A minibinder against a leucine rich repeat variant

The target is a leucine rich repeat variant from a marine sediment metagenome.

Target sequence: MYDTPCPGRNRKPRLDYEELKMQIALGTLPPEYIRAQVHDPEVLDRLANLPDEEVRTAVAVHPKVRLDTLLRLVEDPTTSTPLLVLLAAHSKMTKEVLFKLAEHKDPRVSEEAKGVLFIRSKGHINIQDD

Starting minibinder sequence: SEELEELLKELEIVFANLDEINDLEELNELEEYFSSQLEEVREAAKTSEDKPYYEHVARKIERILALIEARKRYVRREEAAAA

Predicted starting complex, target first:
Amino acid sequence: MYDTPCPGRNRKPRLDYEELKMQIALGTLPPEYIRAQVHDPEVLDRLANLPDEEVRTAVAVHPKVRLDTLLRLVEDPTTSTPLLVLLAAHSKMTKEVLFKLAEHKDPRVSEEAKGVLFIRSKGHINIQDD
Amino acid sequence: SEELEELLKELEIVFANLDEINDLEELNELEEYFSSQLEEVREAAKTSEDKPYYEHVARKIERILALIEARKRYVRREEAAAA
């Protein structure tokens, strides 16, 4: 028993992007599993390209998501307003992008970005917003 | 306010460490704590001259509560699968 490699013991079999993509397409991957079992920022980046809003949201709130992945989501014209608001409030989001989002046509996005910029300008610690 | 800054630090700590929590009772306690904090922040926002800051913190608490609920779903599924 101890000597046998367990094929299912691999705590990272879901790290293969192609397997995750298939499970997402079949509707068999609960979205809470992305944060819990995907730990490779490159896989997170690739998952963010999928057209699934729950998946993109799970990637955006993942502690290991890279800034460049977040920036691409901001620039993606298919990104929903709720996701843009979440991205504007993201602690990793840059001031340069926030200035652009403050000019966004949808006030839900622009007001969130202005609020974050205001909070940062008041000298509040950027532990959670940056 | 110093109270909100401390709460923001707590939110960051939970955000960073949530994947290490596998005890549903601990997750329930965090959920109760942040739900209580959310109510206090919302109430304080009604009379604050710094209302946008309070509303920003409230939204961060709402997001953490959603993450805690997702973590509880994950832990429940793993416990069921292990049974």
């Amino acid at each position: 028993m101890y000597d046998t490699p367990c094929p299912g013991r691999n705590r990272k079999p879901r790290l293969d992007y192609e397997e995750l993509k298939m499970q997402i397409a079949l509707g068999t991957l609960p979205p809470e599993y992305i944060r819990a079992q995907v730990h490779d920022p490159e896989v997170l980046d690739r998952l963010a390209n999928l057209p699934d809003e729950e998946v993109r949201t799970a990637v955006a709130v993942h502690p290991k998501v890279r800034l460049d992945t977040l920036l691409r989501l901001v620039e993606d014209p298919t990104t929903s307003t709720p996701l843009l608001v979440l991205l504007a409030a993201h602690s990793k989001m840059t001031k340069e992008v926030l200035f652009k989002l403050a000019e966004h046509k949808d006030p839900r996005v622009s007001e969130e970005a202005k609020g974050v910029l205001f909070i940062r300008s008041k000298g509040h610690i950027n532990i959670q917003d940056d | 306010s110093e109270e909100l800054e401390e709460l923001l630090k707590e939110l960051e700590i939970v955000f960073a460490n949530l994947d290490e929590i596998n005890d549903l009772e601990e997750l329930n306690e965090l959920e109760e704590y942040f739900s209580s904090q959310l109510e206090e922040v919302r109430e304080a926002a009604k009379t604050s001259e710094d209302k946008p800051y309070y509303e920003h913190v409230a939204r961060k608490i709402e997001r953490i509560l959603a993450l805690i609920e997702a973590r509880k779903r994950y832990v429940r599924r793993e416990e069921a699968a292990a049974a």

All structures and binding outcomes here are computed predictions, with no experiment behind them.

The first candidate carries R77W, in helix 3 of the binder, and ranks about level with the starting design. R77 lies against the target's P30 and Y33 and forms a salt bridge with E32. The tryptophan finds no lasting contact, the pose shifts, and the hydrogen bond from binder E78 to target Y33 disappears. These losses carry no evident cost, and the starting sequence remains the working design.

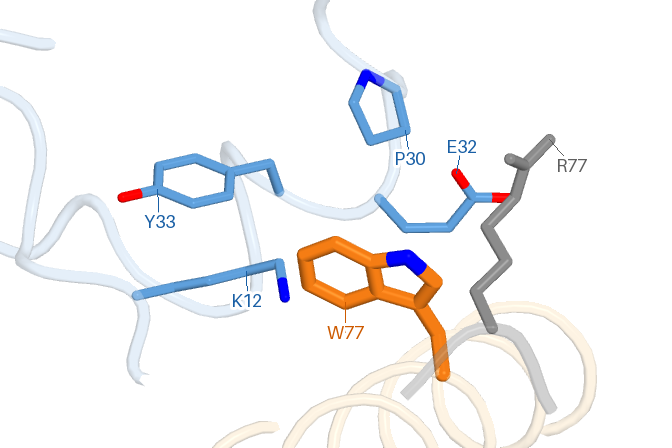
R77W near target P30, E32 and Y33, with the old side chain in gray, the new one in orange and target residues in blue. In every panel, a dashed line is a polar contact in that particular model; only those that persist from model to model count as bonds in the text.

With D19S, in helix 1, predicted affinity is far lower. The aspartate rests against target R35 and pairs with its positive charge, which a neutral serine cannot do. That loss may contribute, but the candidate has no reliably predicted placement on the target in which to check it.

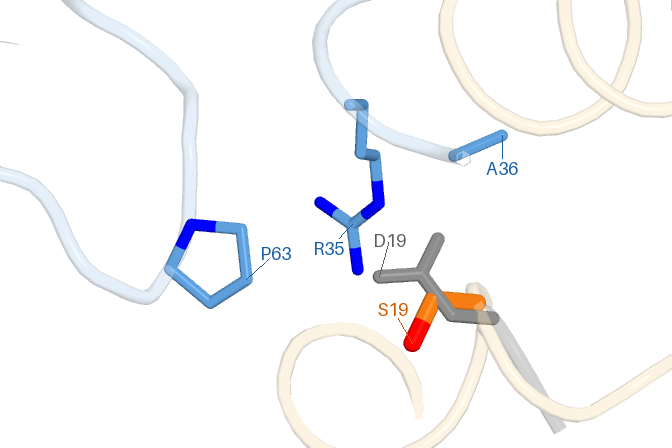
D19S, overlaid on the earlier pose, with target R35, A36 and P63.

The mutation R77Q underperforms badly in silico and leaves the binding mode uncertain. Glutamine gives up the salt bridge to target E32, but so does the tolerated tryptophan, so the missing charge alone does not explain the result.

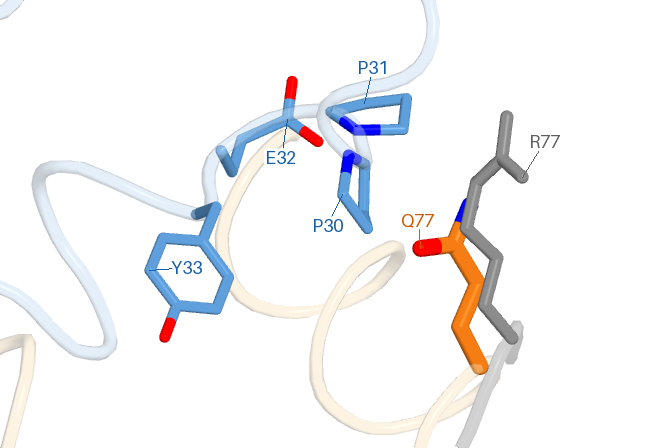
R77Q with target P30, P31, E32 and Y33.

The next candidate combines S1R and E12L, and its predicted binding is greatly reduced. Binder S1 has no regular partner on the target, while E12, in helix 1, leans on target I127. Leucine might seem a natural neighbor for an isoleucine, yet no dependable complex emerges, and the effects of the two mutations cannot be separated.

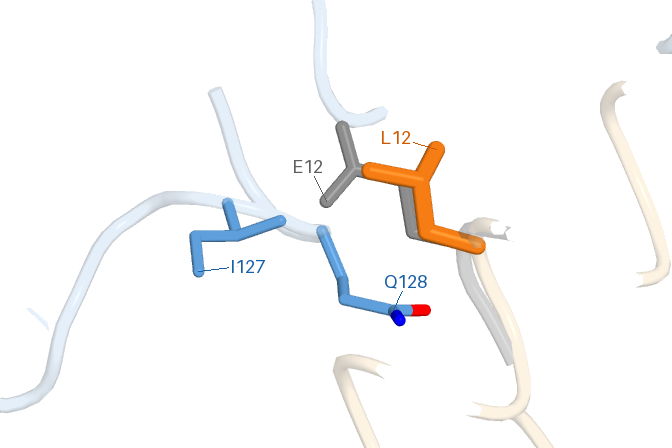
E12L, overlaid on the earlier pose, with target I127 and Q128.

When E5K and L8S are made together in helix 1, predicted affinity decreases sharply and the pose is unresolved. The first reverses the charge of a side chain that hydrogen bonds to target H124. The second makes a hydrophobic position polar, which could unsettle the binder's own fold even though L8 has no steady target contact at this stage. Either could be responsible.

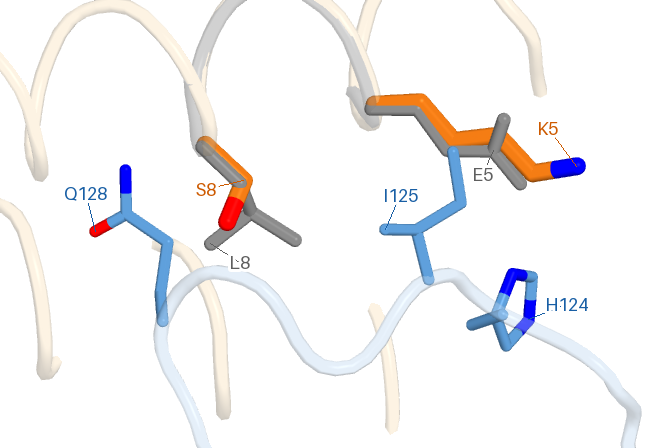
L8S and E5K, overlaid on the earlier pose, with target H124, I125 and Q128.

Pairing D19S with H56G gives a candidate that ranks far worse, with no convincing placement. Glycine removes the helix 3 side chain that touches target I119, and it tends to destabilize helices. Since D19S alone causes a similar fall, however, the candidate says little about position 56.

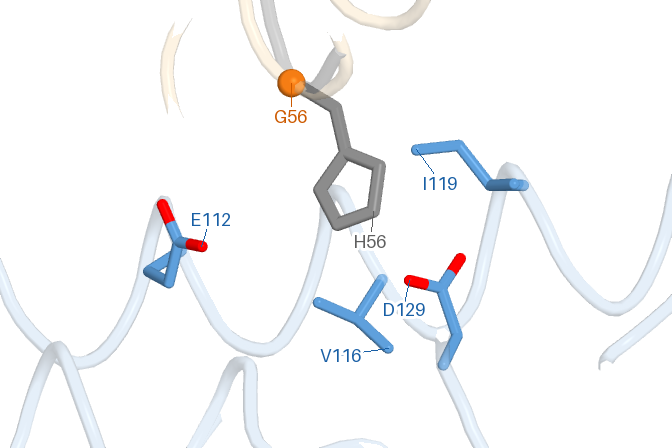
H56G, overlaid on the earlier pose, with target E112, V116, I119 and D129.

For L18R, predicted affinity is much lower. In the working design this helix 1 leucine lies against target R35. An arginine would bring one positive charge close to another, so repulsion is a possible cause, though the modelled complex is too uncertain to show it.

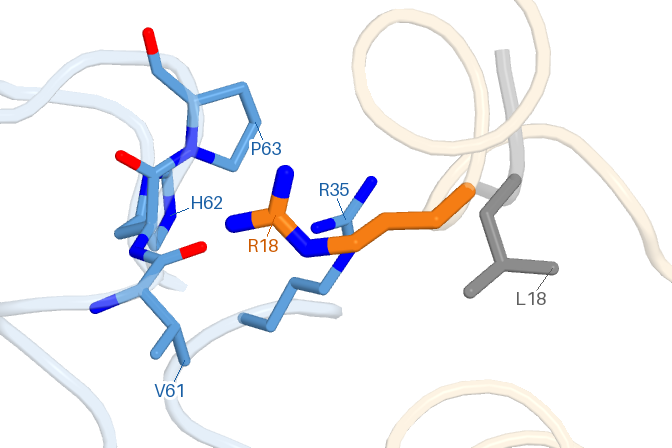
L18R, overlaid on the earlier pose, with target R35, V61, H62 and P63.

P52E, near the start of helix 3, strongly reduces predicted binding. The proline only grazes target I119, and the glutamate version has no trustworthy pose. So slight a contact does not account for the drop. The proline's rigid backbone may help to shape the beginning of the helix.

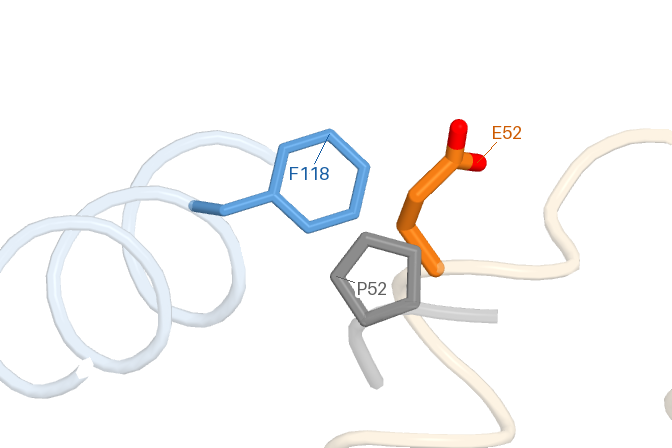
P52E with target F118.

A candidate bearing E12D and E78R ranks much worse and cannot be placed with assurance. Aspartate shortens the binder side chain that reaches target I127. Arginine reverses the charge of a helix 3 residue that both touches target Y33 and hydrogen bonds to it. With changes at opposite ends of the interface, the loss cannot be assigned to either.

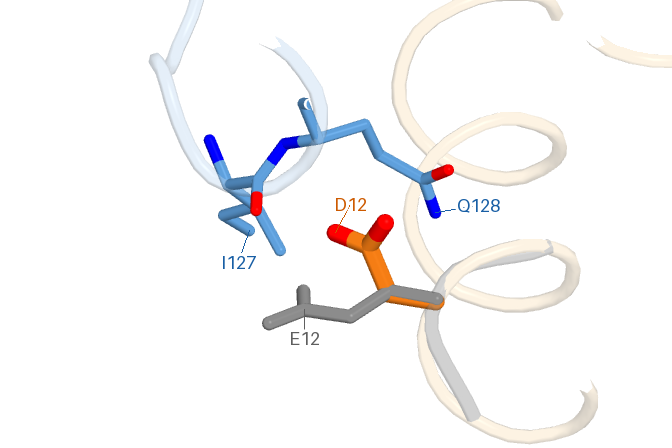
E12D, overlaid on the earlier pose, with target I127 and Q128.

With Y53F, in helix 3, predicted affinity decreases steeply. The tyrosine sits against target I119 and H124, and phenylalanine keeps its ring while dropping the hydroxyl. No hydrogen bond from that hydroxyl to the target is seen, so the contacts do not explain why this small change leaves the pose in doubt.

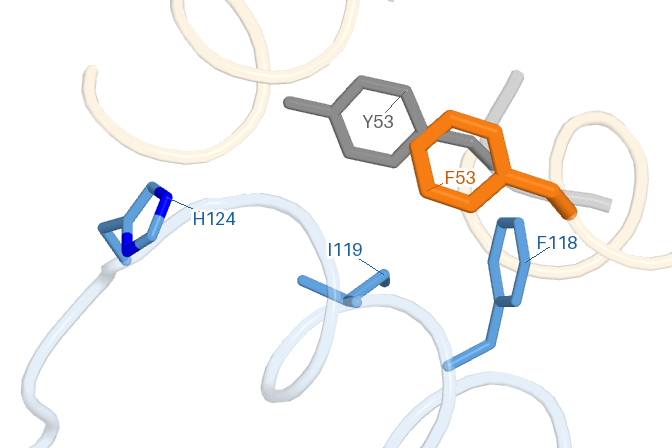
Y53F with target F118, I119 and H124.

The combination of L18D and R63N underperforms by a wide margin in silico, again without a settled binding mode. Aspartate puts a charge in place of the leucine beside target R35, and asparagine removes a salt bridge from helix 3 to target E112. Both charged replacements of L18 appear in poorly ranked candidates, which hints at a preference for a nonpolar residue, although R63N clouds the comparison.

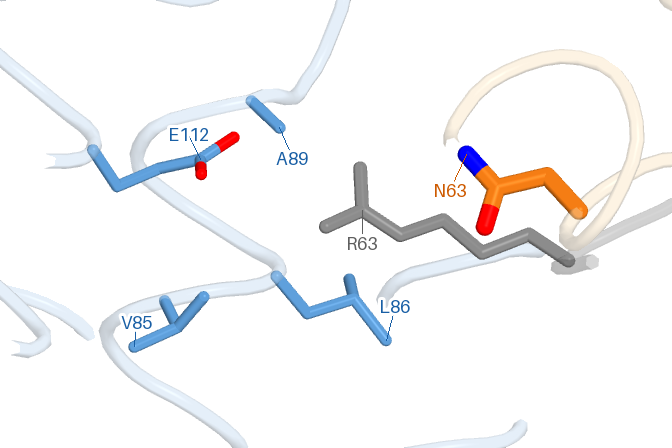
R63N, overlaid on the earlier pose, with target V85, L86, A89 and E112.

Y53L together with R77V leaves predicted binding essentially unchanged. In a shifted pose, L53 keeps the contact with target I119 and exchanges H124 for F118, a fitting pair of hydrophobic partners. Binder H56 also reaches target V116, while the short V77 only brushes Y33. Neither the tyrosine nor the arginine is indispensable in this combination, but the working design stays as it is.

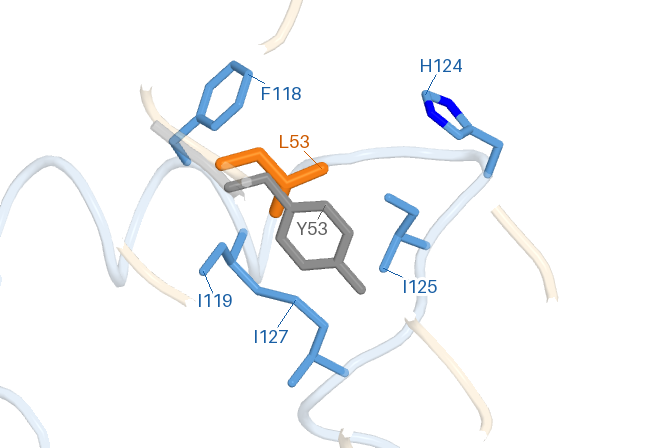
Y53L with target F118, I119, H124, I125 and I127.

With R71Q, in helix 3, predicted affinity is far higher. Both arginine and glutamine make only glancing contact with target A36, and the differences appear elsewhere as the pose shifts. Binder Y53 moves from target H124 to F118, H56 gains G115, and D50 forms a salt bridge with K122. Binder D19 loses its contact and salt bridge with target R35, so that pairing is not essential in this pose. Removing a long, charged side chain may let the binder seat differently, though the local contacts do not show how. This candidate becomes the working design.

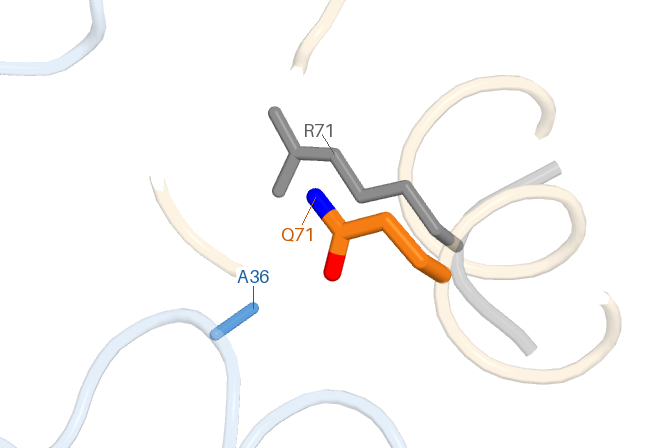
R71Q with target A36.

Adding K60Q and R77W, both in helix 3, produces a candidate that outperforms the working design in silico. K60, by now only skimming target A89, gives way to a glutamine whose amide hydrogen bonds to E112. W77 gives up the salt bridge to target E32 but spreads its broad ring over L29, P30 and Y33, a largely nonpolar patch. Binder D19 gains target A36 and L67 gains R35, while E78 lets go of Y33. The same tryptophan finds no hold in the starting design, which suggests that its fit depends on the surrounding mutations. The gain belongs to the pair, and both are carried forward.

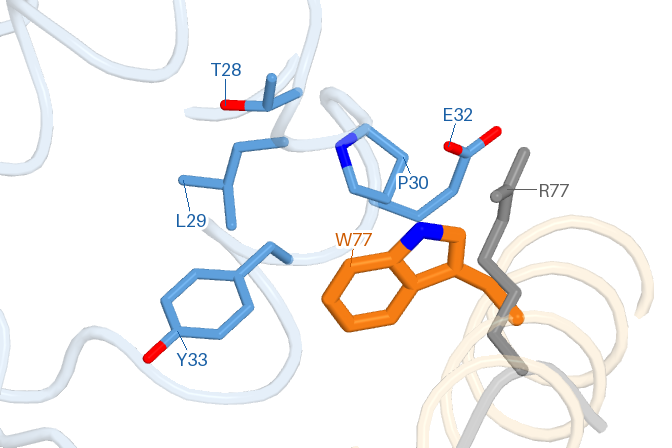
R77W with target T28, L29, P30, E32 and Y33.

Predicted affinity increases when E49P and H56A are introduced together. Position 49, in the loop before helix 3, stays clear of the target, and proline may stiffen that loop. A56 retains the histidine's contacts with target G115 and I119 but not V116. Binder V57 now reaches target I119, and R59 hydrogen bonds to the backbone of E111, while R63 loses its salt bridge to E112. A small, helix-favoring residue opposite a glycine plausibly lets the helices approach more closely, although neither mutation is tested alone. Both enter the working design.

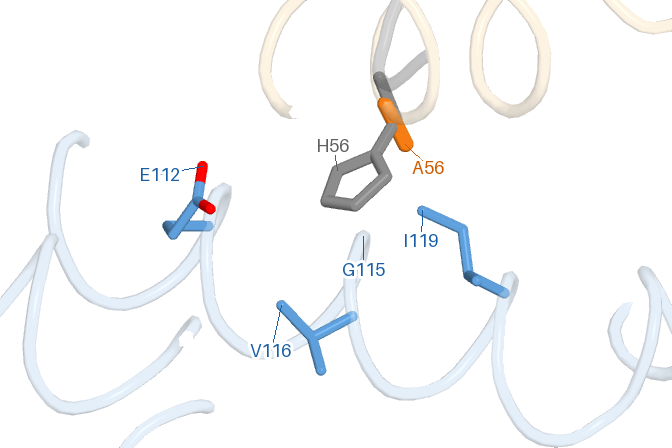
H56A with target E112, G115, V116 and I119.

The candidate with L8I and R63K ranks about the same as the working design. Binder L8 now touches target I119, and isoleucine does likewise. Lysine preserves the arginine's contacts with target L86 and A89 and restores a salt bridge to E112. That bridge brings no evident benefit, perhaps because binder R59 and Q60 already engage the glutamate. Neither mutation is kept.

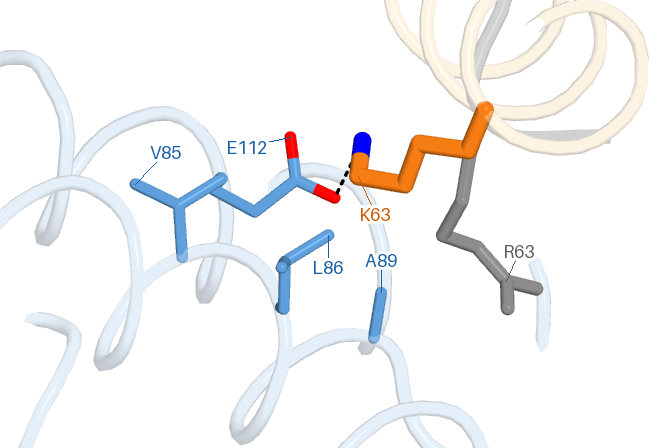
R63K with target V85, L86, A89 and E112.

Under Y74W, predicted binding is little altered. This helix 3 tyrosine covers target E32, Y33, A36 and Q37 and hydrogen bonds to Q37. Tryptophan keeps Y33, A36 and Q37 as neighbors and adds P30, but loses E32 and the hydrogen bond. The exchange appears roughly even, and tyrosine stays.

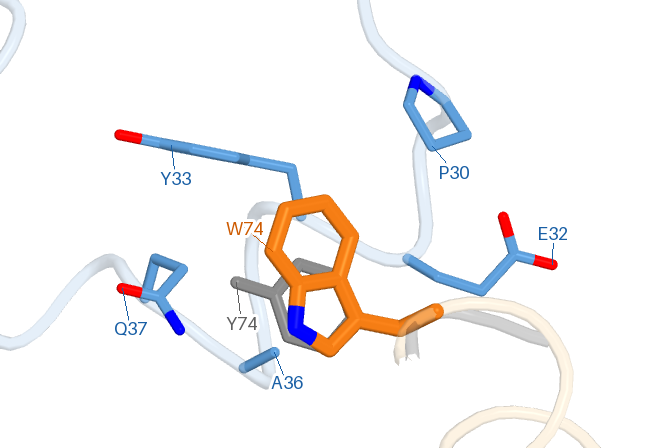
Y74W with target P30, E32, Y33, A36 and Q37.

D50I, in the loop before helix 3, ranks neither better nor worse to any clear degree. The aspartate's earlier salt bridge to target K122 is no longer present in the working design, and isoleucine makes no persistent contact either. With no interaction to lose or gain, the position seems indifferent to the swap, which is not adopted.

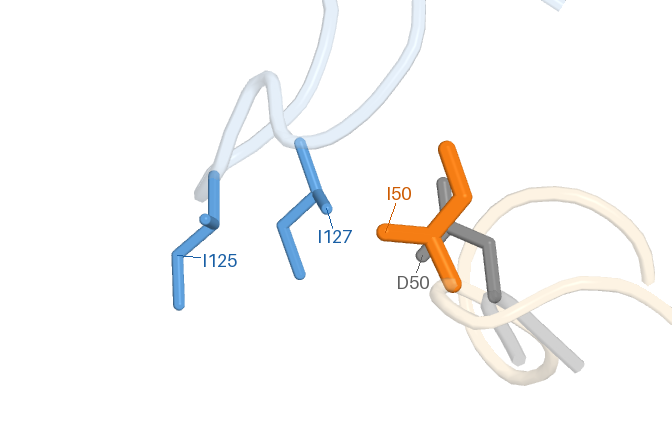
D50I with target I125 and I127.

With A16S, in helix 1, predicted affinity holds about steady. Alanine and serine are both small, and both sit at the fringe of target P63. A hydrogen bond appears between binder E12 and target S91 without a clear effect on the ranking, so alanine is retained.

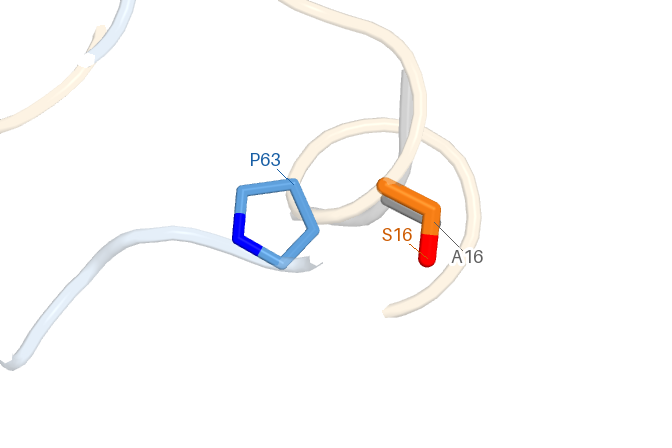
A16S with target P63.

The best design is therefore the one carrying E49P, H56A, K60Q, R71Q and R77W. It ranks far better than the start, and its interface is predicted with confidence.

Final sequence: SEELEELLKELEIVFANLDEINDLEELNELEEYFSSQLEEVREAAKTSPDKPYYEAVARQIERILALIEAQKRYVRWEEAAAA

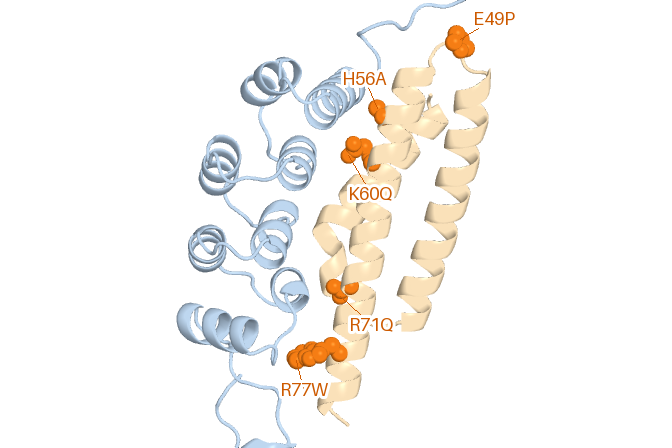
The final complex, with the target in pale blue, the binder in pale orange and the side chains that differ from the start as orange spheres.

The predictions favor a binder that lays helix 3 across the target, supported by helix 1. At one end, target F118 and I119 call for hydrophobic partners, supplied by binder Y53 for both and by L8, A56 and V57 for I119. A small residue at 56 appears to suit target G115. Nearby, target E112 is served by a positive charge at binder position 59 and a hydrogen bonding amide at 60, and the long side chain of arginine or lysine at 63 lies against target L86 and A89.

In the middle, nonpolar side chains carry the modelled interface. Binder F15 meets target V61, P63 and H90 and makes a backbone hydrogen bond with R35, while L67 contacts R35 and V61. At the other end, the favored arrangement has binder R73 paired with target E32, a large aromatic at 74 over target Y33, A36 and Q37, and tryptophan at 77 against target L29 and P30. Glutamine is preferred to arginine at 71, the largest predicted gain, though it scarcely meets the target.

The changes to avoid, at least in the starting design, are D19S, L18R, P52E, Y53F and R77Q, each of which sharply lowers predicted affinity on its own. An extra salt bridge or hydrogen bond does not by itself secure a better ranking. The predictions instead favor close fit along helix 3, with each side chain judged in the pose that the rest of the binder adopts.